The surface covered by the binder is a largely hydrophobic patch of strands, bordered by loops and helices that carry charged side chains. It belongs to an integrating conjugative element protein of the PFL_4695 family from Pseudomonas borbori, and the binder is a 116-residue nanobody.

Target sequence, possibly one domain of the protein: MLPVSSALLSPGNIAPRALNMPGLRPFFLLGGDPRSLSWLRENAARLRAMGAVGLAVEVADSEALSRIRATAPDLVIVPVNGDDIAARLRISHYPVLVTATRLDQ

Starting nanobody: QVQLQESGGGLVQAGGSLRLSCVASGRTSSDALVVWFRQAPGKERKFVAAIYGEATQYAESVKGRFTISRDNAKNTVHLQMNSLKPEDTAVYYCHSRNLFEGSEYWGKGTQVTVSS

Predicted structure:
Amino acid sequence: MLPVSSALLSPGNIAPRALNMPGLRPFFLLGGDPRSLSWLRENAARLRAMGAVGLAVEVADSEALSRIRATAPDLVIVPVNGDDIAARLRISHYPVLVTATRLDQ
Amino acid sequence: QVQLQESGGGLVQAGGSLRLSCVASGRTSSDALVVWFRQAPGKERKFVAAIYGEATQYAESVKGRFTISRDNAKNTVHLQMNSLKPEDTAVYYCHSRNLFEGSEYWGKGTQVTVSS
Repeated sequence: MLPVSSALLSPGNIAPRALNMPGLRPFFLLGGDPRSLSWLRENAARLRAMGAVGLAVEVADSEALSRIRATAPDLVIVPVNGDDIAARLRISHYPVLVTATRLDQ
Repeated sequence: QVQLQESGGGLVQAGGSLRLSCVASGRTSSDALVVWFRQAPGKERKFVAAIYGEATQYAESVKGRFTISRDNAKNTVHLQMNSLKPEDTAVYYCHSRNLFEGSEYWGKGTQVTVSS
């Protein structure tokens, strides 16, 4: 359901961090902002190779969602409020890739 | 080992409708990302539709014709397929992934055949 807004998240830098979540399948968070779109374009092949699913945590409308999907048409990207995820991972910024062993950009 | 169970496939004429169901055994999870994929003969699996919470996403080729929904009381995700076309012919697979708990389930697939 659009719009999607995440009060606890904004575009920005995240320091790389180790995780210990065995079995976790990779996912990433992003928005419709230029930083997220540039990051997605640069990382699309890597994200596809690992089977990562995308969560679009700040999406104003269907046109914004279409721009995100057009940047990486082979990836599954779902609009979702990211505040619960942000709290669980203790992060405040996107884009970010989360795997079983690390969290980084 | 418990897996997802798909049902509702079959043979239908072009323009017809089918409703697929994906029933998860085990714990209900509001955090589960459920995705429908399809695989036509000789092709790779392709994304069809996804649901996470109330959020939904569709492949461009099915927008306006397919609707994904969740019935939490029955631990079931549905794919309502309307205005079916021969190119929708495929085995449809349901995939469920909990983002934080590491659980992942695949169904065995249900055949959908759309004749002209």

All structures and effects on binding described here were computed, not measured, and reflect a prediction model's judgment of the interface. Residues are numbered sequentially along each chain, not by an antibody scheme.

At the start, the nanobody's L33, F47, Y52, A55 and Q57 lay against target V53, R69 and the stretch from V76 to V80. In CDR3, R97 and E104 met target R25, while L99 and F100 flanked target F27. Each design was made from the current lead, the best sequence up to that point.

The first design combined R97Q, L99N and F100Y in CDR3, and predicted affinity decreased. It could not be placed reliably on the target. In the starting nanobody, R97 hydrogen-bonded to the backbone of target P26, and L99 and F100 covered mostly nonpolar side chains. More polar replacements probably suited that patch poorly, though no single mutation could be blamed.

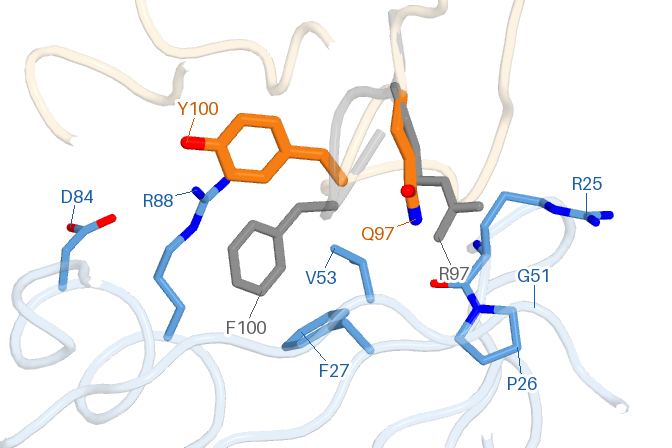
F100Y and R97Q overlaid on the earlier pose near target R25, P26, F27 and R88, with old side chains gray, new ones orange and target residues blue. The close-ups each come from a single predicted structure, whose polar contacts are dashed; the text counts only contacts that most of the models share.

G53R in CDR2 increased predicted affinity greatly and became the current lead. The glycine had made no consistent contact. Arginine lay against target V80, hydrogen-bonded to the backbone of N81 and formed a salt bridge with D84. Its length and positive charge appeared to add an anchor at the polar rim of the patch.

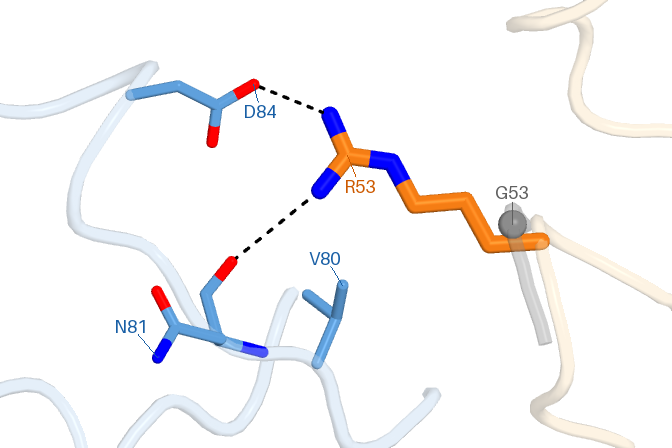
G53R beside target V80, N81 and D84.

Y58L in CDR2 and F100L in CDR3 brought a large increase in predicted affinity, and both were carried forward. Neither residue at binder position 58 had a steady target contact. L100 kept the phenylalanine's contacts with target F27, I85, R88 and L89 but gave up M21 and L24. Elsewhere, binder A50, L99 and E104 gained contacts with target V76, L55 and R25, respectively. The smaller leucine may have let the nanobody settle better, but the two mutations were not separated.

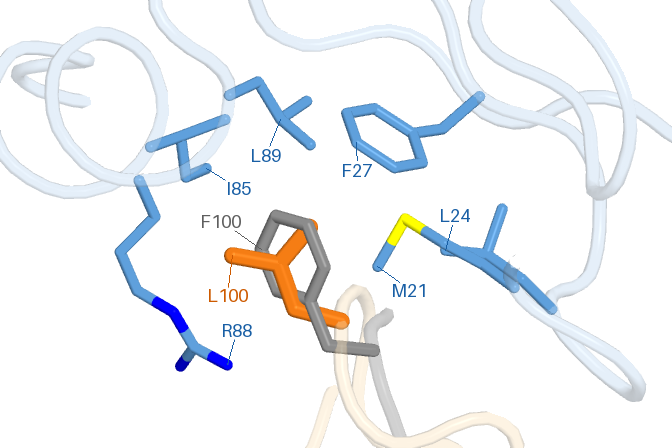
F100L among target M21, L24, F27, I85, R88 and L89.

With Y52D and L99N, predicted affinity decreased sharply. No dependable pose emerged. In the current lead, Y52 covered target L55, V78 and V80, and L99 covered target F27 and L55. Burying aspartate and asparagine there would probably strip them of water without supplying polar partners.

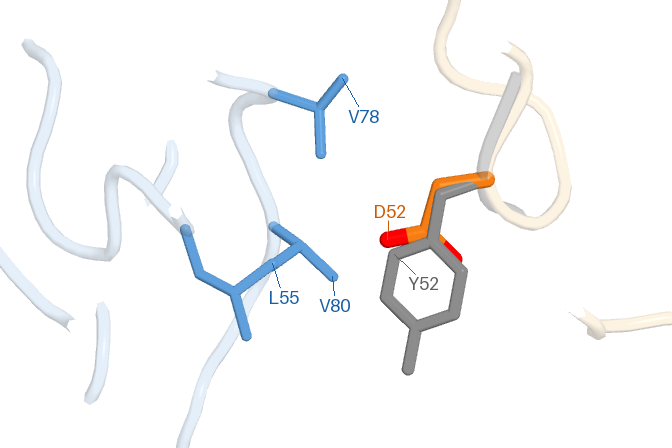
Y52D overlaid on the earlier pose, with target L55, V78 and V80.

R53W, E54F and Q57Y, all in CDR2, caused a large decrease in predicted affinity. The binding geometry was uncertain, leaving only the old contacts as a guide. Tryptophan could not replace the salt bridge to target D84, and tyrosine may have disrupted the hydrogen bonds from binder Q57 to the backbone of target L75 and I77. Binder E54 had only grazed the target.

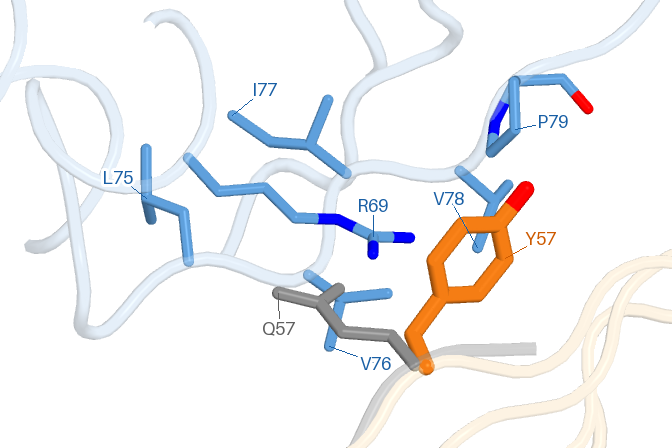
Q57Y overlaid on the earlier pose, near target R69 and L75 to P79.

Pairing E54L with L99F decreased predicted affinity. Binder position 54 stayed at the fringe, brushing target M1. F99 kept target F27 and L55 and added V53, but binder Y52 lost its contact with L55. The larger ring may have crowded a surface shared by two nanobody loops.

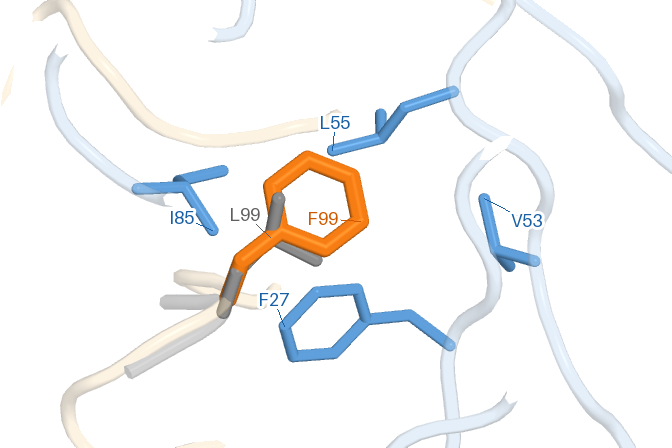
L99F against target F27, V53, L55 and I85.

L99I, E101D and G102S left predicted affinity about the same, so the current lead stayed. Isoleucine met target F27 and L55 as leucine had. Binder D101 just reached target L24, and S102 rested on target G23, which the glycine had only skimmed. These modest changes apparently preserved the fit of CDR3.

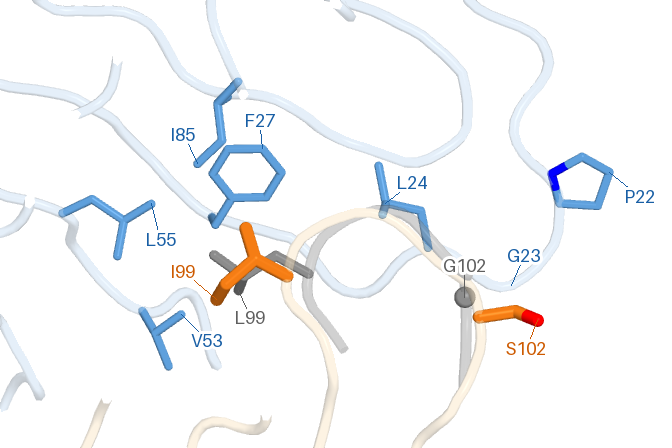
L99I and G102S, with target G23, L24, F27 and L55.

After T56I and Q57Y, predicted affinity decreased steeply. Binder position 56 lost its backbone hydrogen bond to target R69. Y57 touched target L65, R69, I77 and P79 and hydrogen-bonded to R69, but the glutamine's bonds to the target backbone were gone. Binder Y52 also came away from target L55 and V78. The added bulk seemed a poor exchange for well-aligned hydrogen bonds.

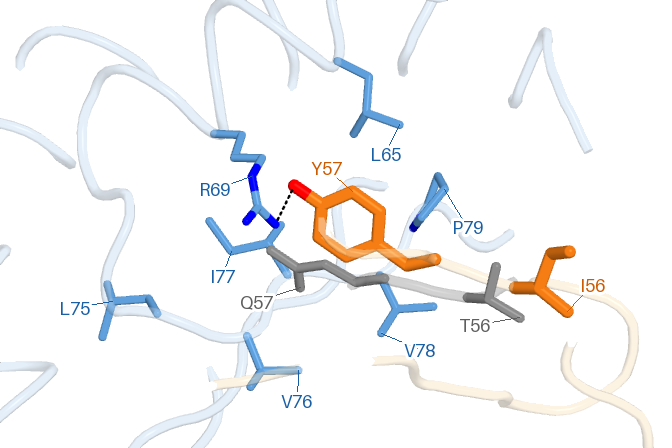
T56I and Q57Y near target L65, R69, I77 and P79.

The design carrying Y52M and R53P showed a large decrease in predicted affinity. Its pose was too uncertain to interpret. The mutations removed both the aromatic ring over target V78 and V80 and the charge facing D84, and proline may also have distorted CDR2.

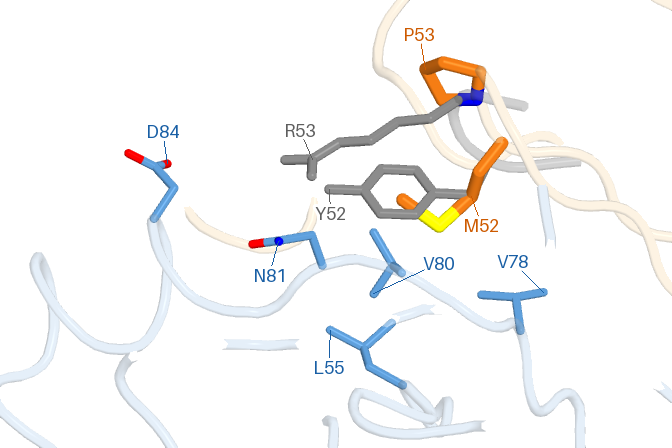
Y52M and R53P, with target L55, V78, V80, N81 and D84.

On its own, L100Y decreased predicted affinity greatly. Tyrosine retained target I85, R88 and L89 and reached M21, but it lost F27. This site between strand and helix seemed to suit a compact nonpolar side chain better than a long ring tipped with a hydroxyl.

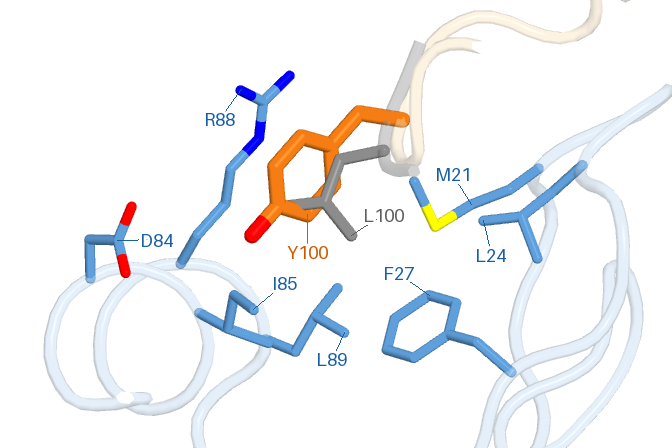
L100Y among target M21, F27, I85, R88 and L89.

When A55T, R97T and L99F were combined, predicted affinity decreased. T55 still met target P79, and F99 again added target V53. The short T97 hardly reached target R25 and lacked the arginine's hydrogen bond to P26. The nanobody also shifted, and its R53 lost the salt bridge to target D84, so the cost may have been spread across the interface.

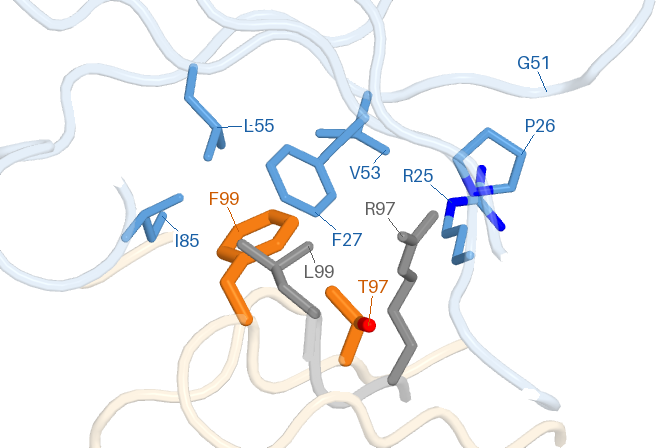
R97T and L99F beside target R25, P26, F27, V53 and L55.

V35A in CDR1, together with R97L and L100N, decreased predicted affinity sharply. No reliable complex was modelled. Binder V35 had made little contact. Leucine could not form side-chain hydrogen bonds as R97 could, and asparagine was probably a poor match for target F27, I85 and L89.

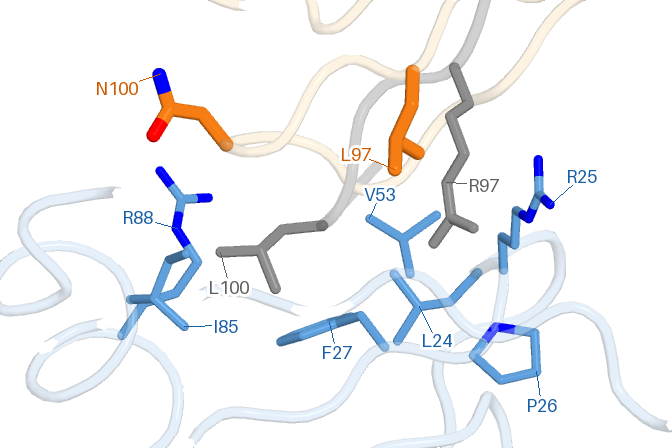
R97L and L100N overlaid on the earlier pose, with target R25, P26, F27 and I85.

A55G with the reversion L58Y gave a decrease in predicted affinity. Without the alanine's methyl group, G55 only brushed target V78 and P79. Y58 made a marginal contact with target R69, where leucine had made no steady one. These small differences offered no clear explanation.

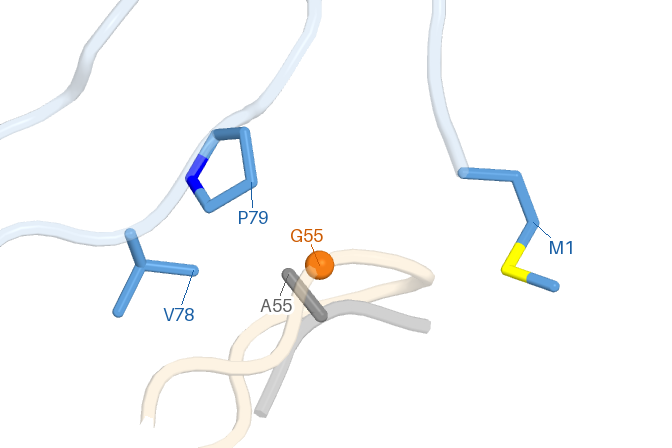
A55G near target M1, V78 and P79.

L99I alone made no appreciable difference to predicted affinity and was not kept. Both side chains lay against target F27 and L55, suggesting that this spot accepted either branching pattern in an aliphatic residue of that size.

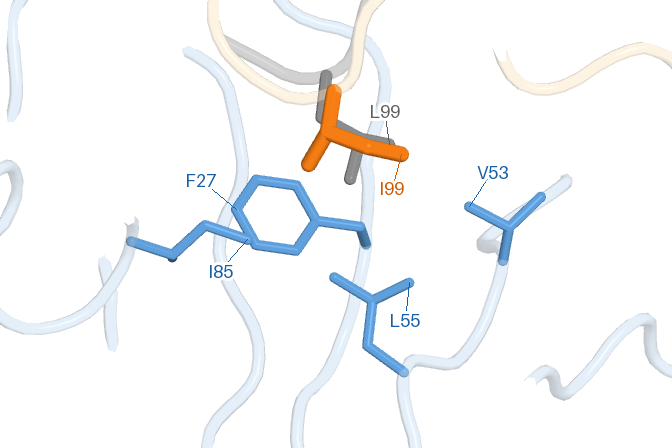
L99I against target F27, V53, L55 and I85.

With A55G alone, predicted affinity was essentially unchanged, and the current lead remained. Contact with target P79 loosened as before, so the methyl group appeared dispensable. By inference, the earlier decrease involved L58Y, and leucine was preferable at binder position 58 for reasons the contacts did not reveal.

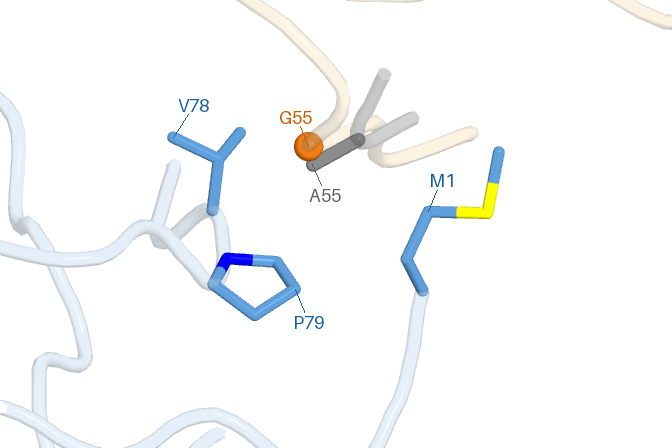
A55G with target M1, V78 and P79.

Introducing R53W, E54M and R97P led to a large decrease in predicted affinity. The nanobody had no well-defined placement. Both replaced arginines had hydrogen-bonded to the target backbone, and R53 had also paired with target D84, so two loops probably lost their polar anchors at once.

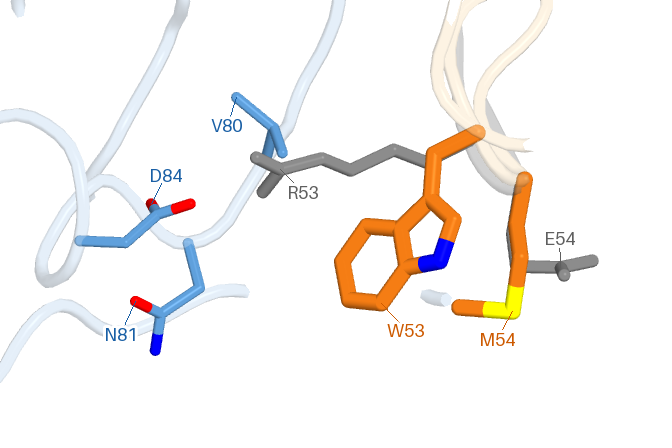
R53W and E54M overlaid on the earlier pose, near target V80, N81 and D84.

L33F in CDR1, with L99I and G102S, increased predicted affinity, and this design became the current lead. Binder L33 had touched only target V53, whereas F33 spanned V53, L55, V76 and V78. I99 now met target F27 and I85, and S102 rested on target G23. Since the two CDR3 mutations had appeared in a neutral design, broader coverage of the strands by F33 was a plausible explanation, though L33F was never tested alone.

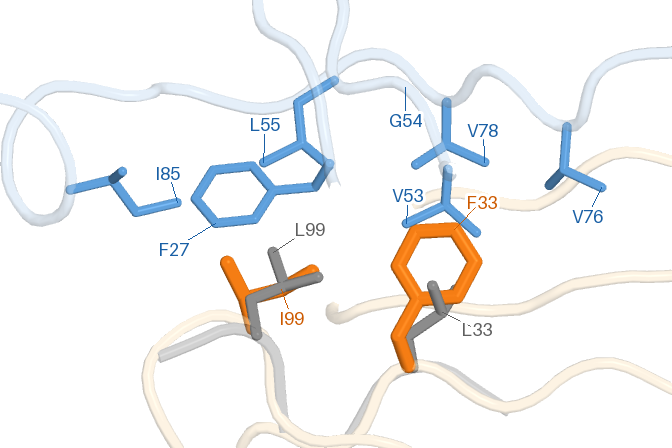
L33F and L99I over target F27, V53, L55, V76, V78 and I85.

That design was the best overall. It carried L33F, G53R, Y58L, L99I, F100L and G102S, and its modelled interface was confident, with predicted affinity far above that of the start.

Final nanobody: QVQLQESGGGLVQAGGSLRLSCVASGRTSSDAFVVWFRQAPGKERKFVAAIYREATQLAESVKGRFTISRDNAKNTVHLQMNSLKPEDTAVYYCHSRNILESSEYWGKGTQVTVSS

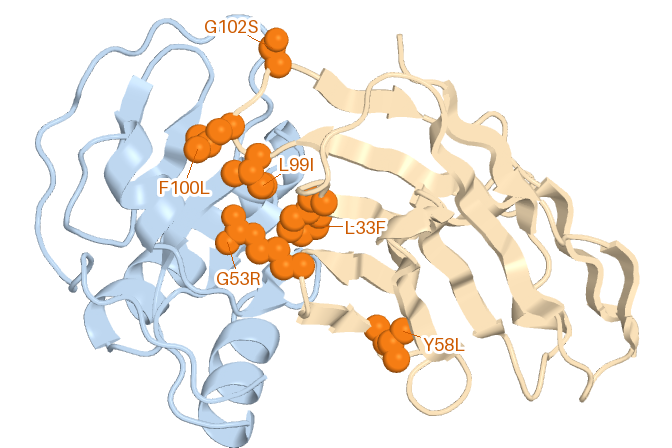
The final complex, with the target pale blue, the binder pale orange and side chains that differ from the start as orange spheres.

Against this target, the predictions favored a hydrophobic center held by polar contacts at its edges. In the center, aromatic F33 and Y52 of the binder covered the strands around target L55 and V78, while leucine or isoleucine at binder position 99 and leucine at 100 fitted around target F27. At the edges, the clearest gain came from binder R53 reaching target N81 and D84. The best designs also kept binder Q57 and R97 for hydrogen bonds to the target backbone, E104 for a salt bridge to target R25, and L58 despite its lack of steady contact.

The predictions disfavored tyrosine at binder position 100. On the weaker evidence of combined mutations, they also argued against small polar residues at 52, 99 or 100, phenylalanine at 99, tyrosine at 57 or 58, and giving up the arginine at 53 or 97.